Interviewer: The target is tRNA threonylcarbamoyladenosine biosynthesis protein TsaE from a Myxococcales bacterium: MIGATEGWLLTDAEATRAAGAALGRLVPAGLVLLAEGDLGAGKTTFAQGLARGLGVPPEHYVNSPTFAILQTHPGRVPFHHIDLYRLGDPDEIWALGLDDVLEGDGVSFVEWPERWPELAEGPHLRVHLADGPGGGRRLEITAQGAVAEGVRQAFIAAHGS

The starting minibinder is: RRRRRRRRLRRSSPEGRRERLELALRLFITFTRDYLEMIERGEPAEAAAQGLSVIAAALARAIRDYQ

Modelled complex:
Amino acid sequence: MIGATEGWLLTDAEATRAAGAALGRLVPAGLVLLAEGDLGAGKTTFAQGLARGLGVPPEHYVNSPTFAILQTHPGRVPFHHIDLYRLGDPDEIWALGLDDVLEGDGVSFVEWPERWPELAEGPHLRVHLADGPGGGRRLEITAQGAVAEGVRQAFIAAHGS
Amino acid sequence: RRRRRRRRLRRSSPEGRRERLELALRLFITFTRDYLEMIERGEPAEAAAQGLSVIAAALARAIRDYQ
């Protein structure tokens, strides 16, 4: 089942962080979030927001994990920030054990998930960021699976659209 | 669930252990080269060092399981 699409206009980086924080307050352990969008579309800024919403302490600074591959931050539940950009195929992801990380008890935010197409076949919350008017961003959120759909609905109710 | 079970079975098989070792080693070589190039250019490389730690841990596990 394909979930309904909701769109939001985000005027600047703090609006992007605020949207991430609203979502971060709602996400339960075990949820996988797939971050989609071109390079520079605000995915890492959104992740900073998620970390804030999950209660990650500010001294655990969230930066682009492109070179780090995986960074885990302490929060309400563990926050796994993953970037697959530099991995060439799913076998490399498997060799690194990243599948085990996603199946654990944290919340995972995966940038460049198209490097691992299998992720889209299971339950997930899709977060899509694109360029918007006036140098801002357009955010779309879709859900696959009952838990993800419940989170999406709670985000709509709390954040407004 | 079947995909998770298949990944677990692959990981424990003799051929899967060889595959993991080869892939982890190839990743380690590639990321080390990129890291050293960043150092030579004077670029901030702390995140790249963290990535090497992730790969090194995976490589260490692959070596232990291969033996």
């Amino acid at each position: 089942m394909i979930g309904a699409t909701e769109g939001w206009l985000l005027t600047d980086a703090e609006a992007t962080r605020a949207a991430g924080a609203a979502l971060g307050r709602l996400v339960p352990a075990g949820l996988v979030l797939l971050a989609e969008g071109d390079l520079g579309a605000g995915k890492t800024t959104f992740a900073q927001g998620l970390a804030r919403g999950l209660g990650v302490p500010p001294e655990h600074y969230v930066n682009s994990p492109t070179f780090a591959i995986l960074q885990t931050h302490p929060g309400r539940v563990p926050f796994h920030h993953i970037d697959l950009y530099r991995l060439g195929d799913p076998d490399e992801i498997w060799a690194l054990g990243l599948d085990d990380v996603l199946e654990g008890d944290g919340v995972s935010f995966v940038e460049w998930p198209e490097r691992w197409p299998e992720l889209a076949e299971g339950p997930h919350l899709r977060v899509h960021l694109a360029d918007g008017p006036g140098g801002g961003r357009r955010l779309e959120i879709t859900a696959q699976g009952a838990v993800a759909e419940g989170v999406r609905q709670a985000f709509i109710a709390a954040h407004g659209s | 669930r079947r995909r998770r079970r298949r990944r677990r079975l692959r990981r424990s098989s003799p051929e899967g252990r060889r595959e993991r070792l080869e892939l982890a080693l190839r990743l380690f070589i590639t990321f080390t080269r990129d890291y050293l190039e960043m150092i030579e250019r004077g670029e901030p490389a702390e995140a790249a060092a963290q990535g090497l730690s992730v790969i090194a841990a995976a490589l260490a596990r692959a070596i232990r399981d291969y033996q």

Designer: Every structure and binding outcome here is predicted, and nothing is measured.

Interviewer: Would you expect R7L to destabilise the complex?

Designer: No, predicted stability stays about the same. In binder helix 1, leucine gives up arginine's salt bridges to target D99, E103 and E118, but still touches W94 and D99 and adds a backbone hydrogen bond to W94. Those bridges seem dispensable. The starting design remains the template, the best so far, on which each round builds.

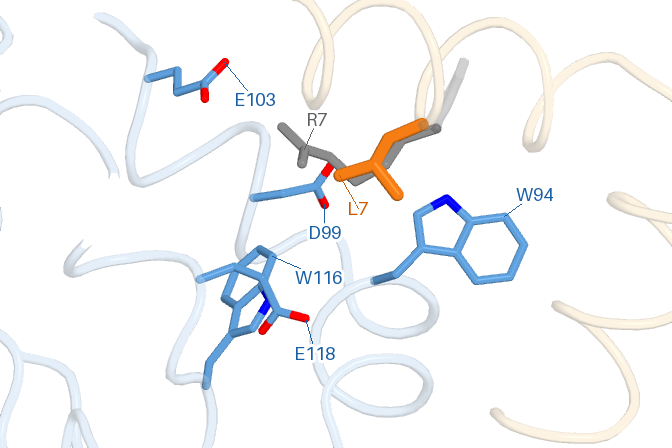
R7L near target W94, D99, E103 and E118, with the old side chain gray, the new one orange and target residues blue. Here and below, any dashes link polar atoms that lie close in one sampled model; some don't hold up in repeat predictions, and the text doesn't count them.

Interviewer: Is R1S/S13T/A47Q enhancing, neutral or detrimental?

Designer: Enhancing, by prediction, so it becomes the template. In helix 3, A47 only grazes target F67 and A68. Glutamine reaches further, lying against P65, F67 and A68 and hydrogen bonding to the backbone of S64, T66, F67 and A68. The other swaps sit in loops without lasting target contact, so Q47 is the likeliest contributor, though it isn't tested alone.

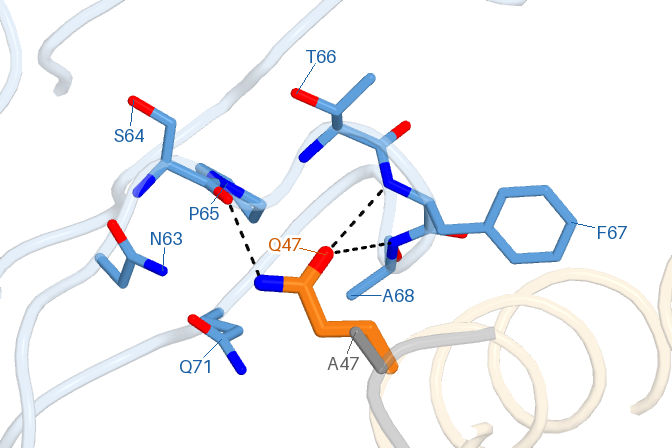
A47Q beside the target loop from N63 to A68.

Interviewer: What happens to affinity with R20K/F31L?

Designer: Predicted affinity falls sharply. In helix 2, lysine keeps arginine's contacts with target W94 and A95. Leucine, smaller than phenylalanine, loses target R86 and hardly reaches I69, while binder I55 loses I69 too. Poorer packing is plausible, but either swap could be responsible.

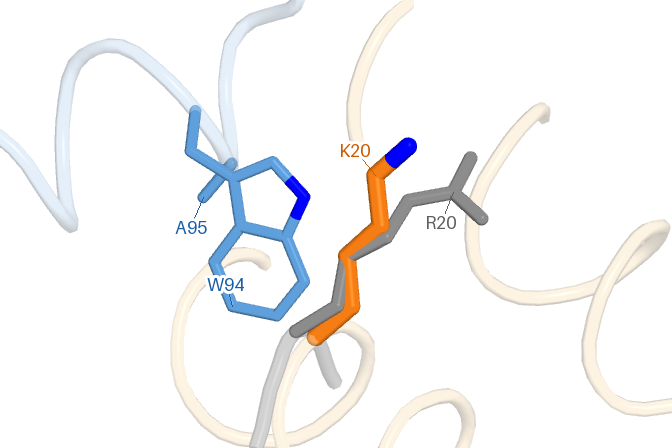
R20K next to target W94 and A95.

Interviewer: Which way does G16A/E19K push binding?

Designer: Downward, in the model. Alanine makes fuller contact with target W94, and lysine keeps touching that ring while removing a negative charge near target D91. Both look helpful, yet binder R10 loses W94. These contacts don't clearly explain the decline.

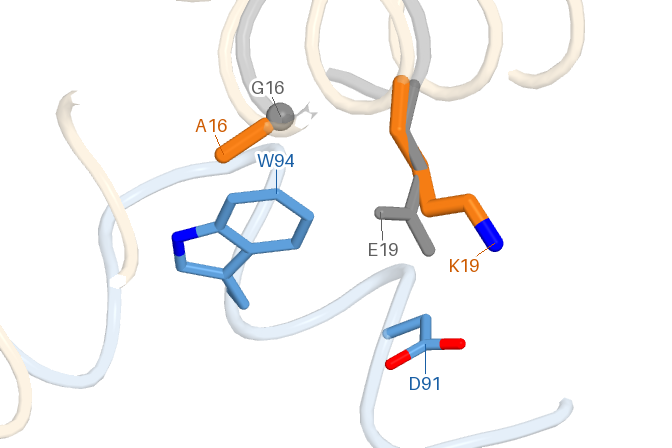
G16A/E19K with target D91 and W94.

Interviewer: Would R20Q/L23R/A58G destabilise the complex?

Designer: Yes, severely, according to the prediction. R23 gains a salt bridge to target D91 but gives up leucine's contacts with W94 and A95. Q20 scarcely reaches those residues, and G58 largely loses alanine's contact with target L96. The new charge pair apparently cannot offset the lost nonpolar contact.

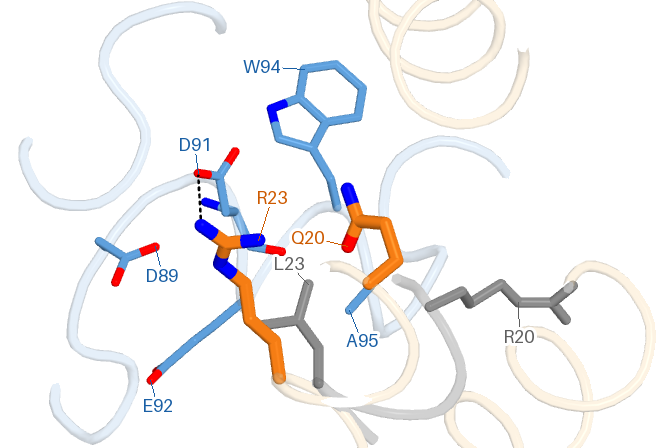
L23R/R20Q near target D91, E92, W94 and A95.

Interviewer: How would you classify Q50E?

Designer: Neutral for predicted affinity. Glutamate is about glutamine's size, preserves the hydrogen bond to target Q71 and adds contact with A68. The charge seems tolerated, but the template keeps Q50.

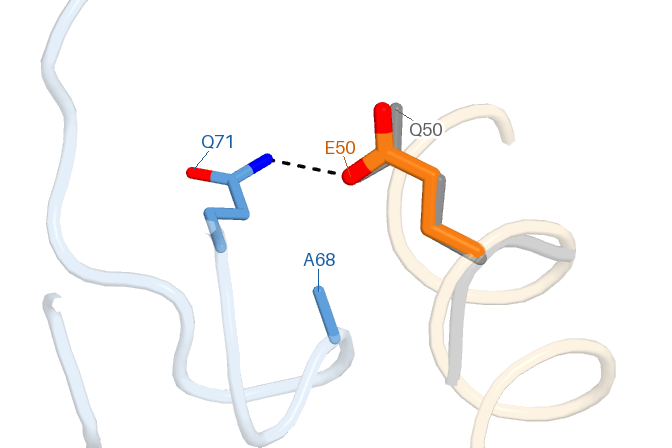
Q50E beside target A68 and Q71.

Interviewer: What does R20M do to affinity?

Designer: Computed affinity drops steeply. Methionine still touches target W94 but loses A95, and binder R11 loses its salt bridge to target D99. This lone swap shows that R20 matters, perhaps because its length and polar tip together support the surrounding contacts.

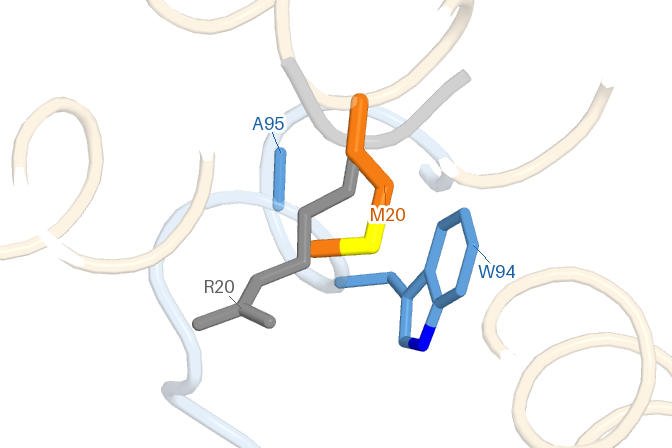
R20M alongside target W94 and A95.

Interviewer: In which direction does R3N/R4Y/Q50N move binding?

Designer: Predicted binding goes down. N3 touches target E118 but forfeits arginine's salt bridge to E121, while Y4 trades a bridge to E103 for a hydrogen bond. The shorter N50 loses the hydrogen bond to target Q71. Weaker attraction to the acidic surface, shorter reach, or both could account for it.

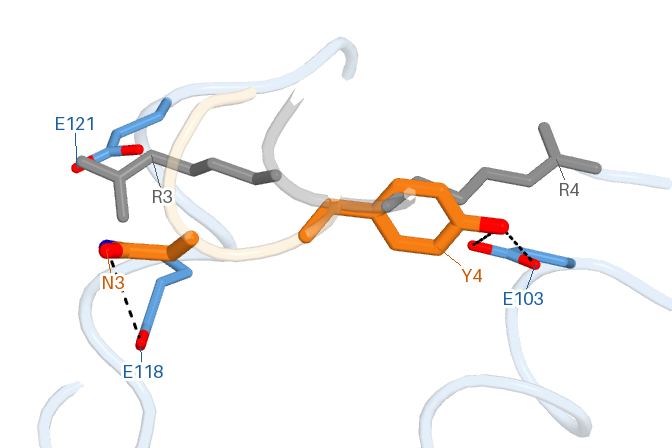
R4Y/R3N near target E103, E118 and E121, with the old binder laid onto the new pose.

Interviewer: Do you expect R10F/R20M to destabilise the complex?

Designer: Yes, it is likely destabilised. R10 bridges to target D91 and rests against W94, whereas phenylalanine finds no lasting partner. M20 retains only A95, and binder R11 and L23 also lose W94. The decline is milder than with R20M alone, for reasons the contacts leave unclear.

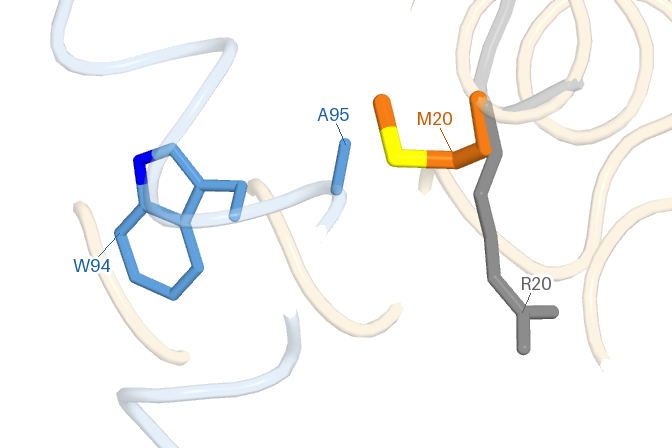
R20M with target W94 and A95.

Interviewer: Does L23I/A24L count as enhancing, neutral or detrimental?

Designer: Enhancing, in the prediction, and this is the new template. Isoleucine keeps leucine's contacts with target D91, W94 and A95 and adds E92. Where A24 only brushes A95, leucine settles against both A95 and L96. Together they probably cover this target helix better, outweighing binder R61's lost hydrogen bond to the L96 backbone.

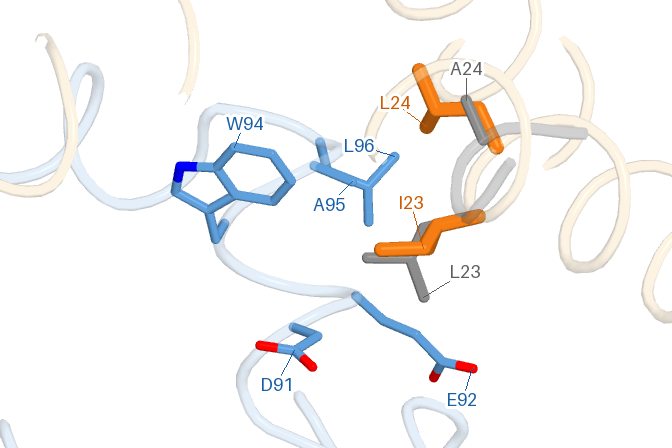
L23I/A24L against target D91, E92, W94, A95 and L96.

Interviewer: What happens to affinity when R7A is introduced?

Designer: Modelled affinity rises, and the template takes the swap. Alanine sheds the salt bridges to target D99, E103 and E118, but keeps the backbone hydrogen bond to W94 and contact with D99. Binder S1 now hydrogen bonds to E103, and R3 switches its bridge from E121 to E103. Leucine brings no gain on the earlier template, so smallness may be what lets the helix settle.

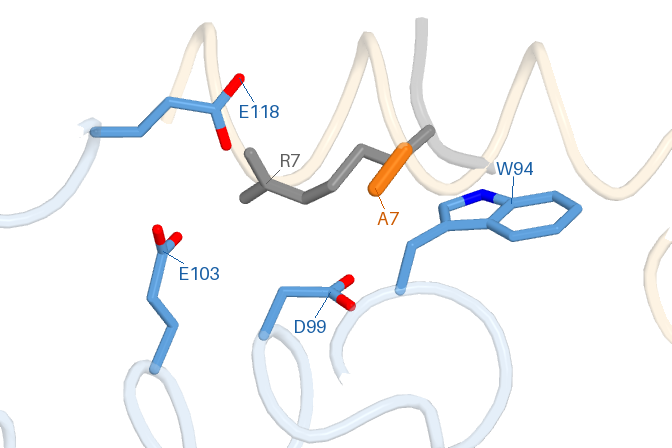
R7A near target W94, D99, E103 and E118.

Interviewer: Where does M38F push binding?

Designer: Nowhere much, by prediction. Either side chain rests against target F67 from helix 2, and an aromatic ring finds no additional partner. M38 stays.

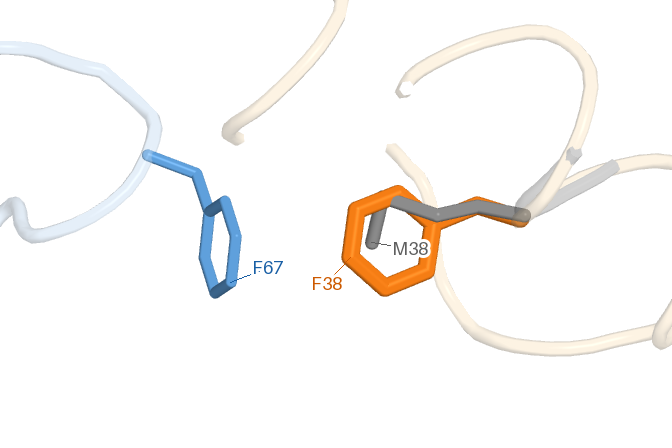
M38F beside target F67.

Interviewer: Would you expect E19N/A48V to destabilise the complex?

Designer: No, stability likely holds. Asparagine removes the negative charge near target D91 but mostly loses W94, while valine touches target F67 more fully than alanine does. The effects may cancel, or both may be small. The template is unchanged.

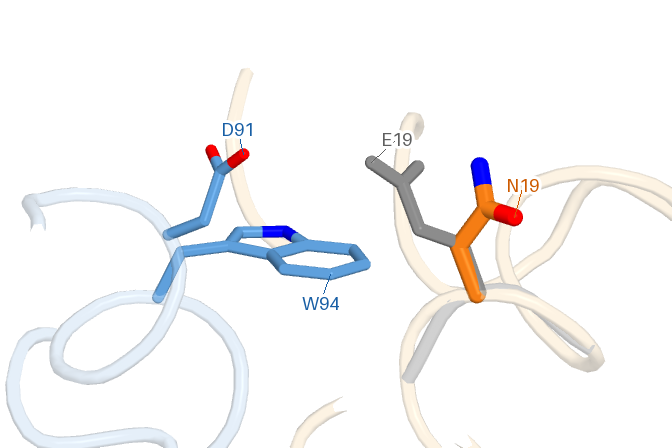
E19N near target D91 and W94.

Interviewer: How do you classify I55K?

Designer: Strongly detrimental to predicted affinity. From helix 3, isoleucine contacts target I69 and L96. Lysine abandons both for a hydrogen bond to the F67 backbone, and binder L27 loses target L87. A charged group probably suits this hydrophobic patch poorly.

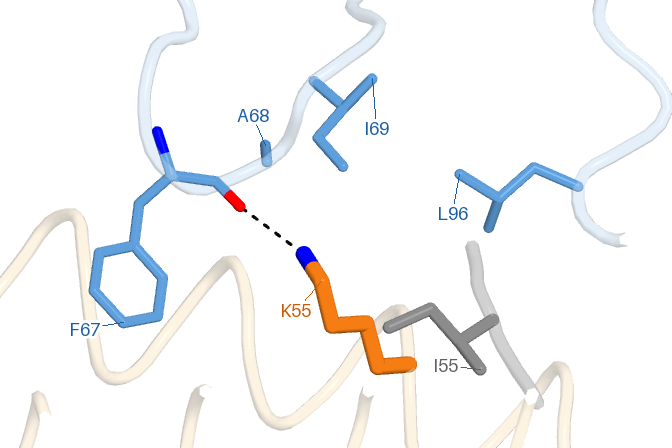
I55K among target F67, A68, I69 and L96.

Interviewer: What becomes of affinity with E19D/R20F?

Designer: Predicted affinity falls a long way. The shorter D19 loses target W94. Phenylalanine touches W94 and A95 but cannot make the hydrogen bond that R20 gives the A95 backbone in this template. Binder S1 and R3 also lose their bonds to target E103. That fits a need for arginine at 20, although E19D may share the blame.

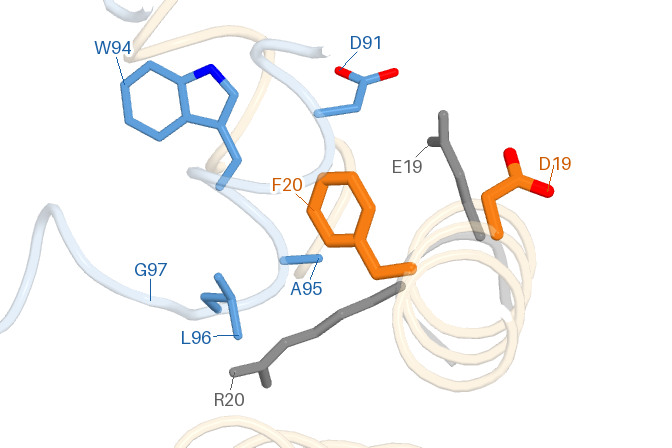
R20F/E19D near target D91, W94 and A95.

Interviewer: Which way does E19S/L24F/Q50H send binding?

Designer: Far downward, in the model. Serine still touches target W94, and phenylalanine keeps leucine's partners, A95 and L96. Histidine loses the hydrogen bond to target Q71 and most contact with A68, while binder R10 loses its bridge to D91. The bulkier ring at 24 might shift the fit, but these effects can't be separated.

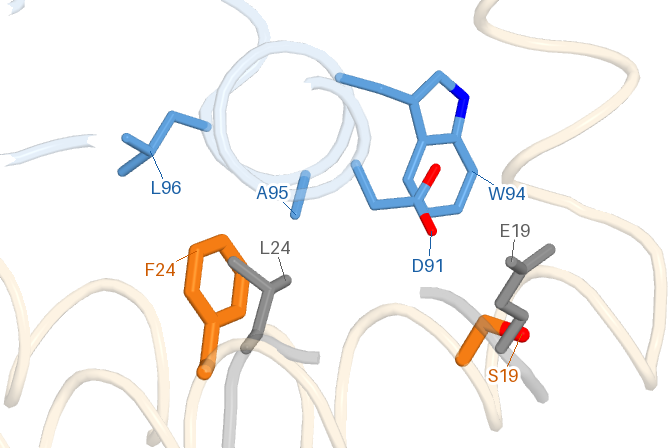
L24F/E19S beside target D91, W94, A95 and L96.

Interviewer: Which design comes out best overall?

Designer: The one carrying R1S/R7A/S13T/L23I/A24L/A47Q. Its predicted binding is far better than the start's, with a confidently modelled interface. Its sequence is: SRRRRRARLRRSTPEGRRERLEILLRLFITFTRDYLEMIERGEPAEQAAQGLSVIAAALARAIRDYQ

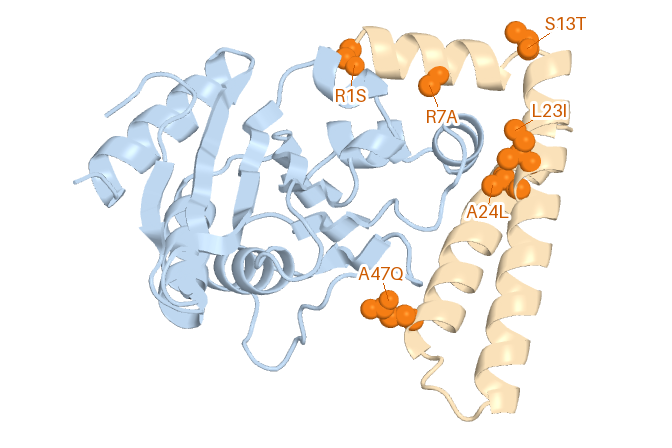
The final complex, with the target pale blue, the binder pale orange and side chains differing from the start as orange spheres.

Interviewer: What does this target want from a binder?

Designer: The predictions favor hydrophobic cover over target W94, A95, L96 and I69, supplied by binder I23, L24, L27, F31, I55 and A58. They favor arginine at 20, lying against W94 and A95 and bonding to the A95 backbone. The best design also uses Q47 to hydrogen bond to the backbone of the target's S64 to A68 loop, while binder position 50 accepts glutamine or glutamate to reach Q71, and position 38 accepts methionine or phenylalanine against F67.

Along helix 1, binder R3, R4, R10 and R11 meet the target's acidic D91, D99, D100 and E103, yet position 7 does best as alanine, so an extra salt bridge is no guarantee of improvement. The clearest things to avoid are replacing R20 and putting lysine at 55. With less certainty, since the swaps come in groups, the predictions also discourage charge at 23, a smaller side chain at 31, an aromatic ring at 24 and losing the hydrogen bond to target Q71.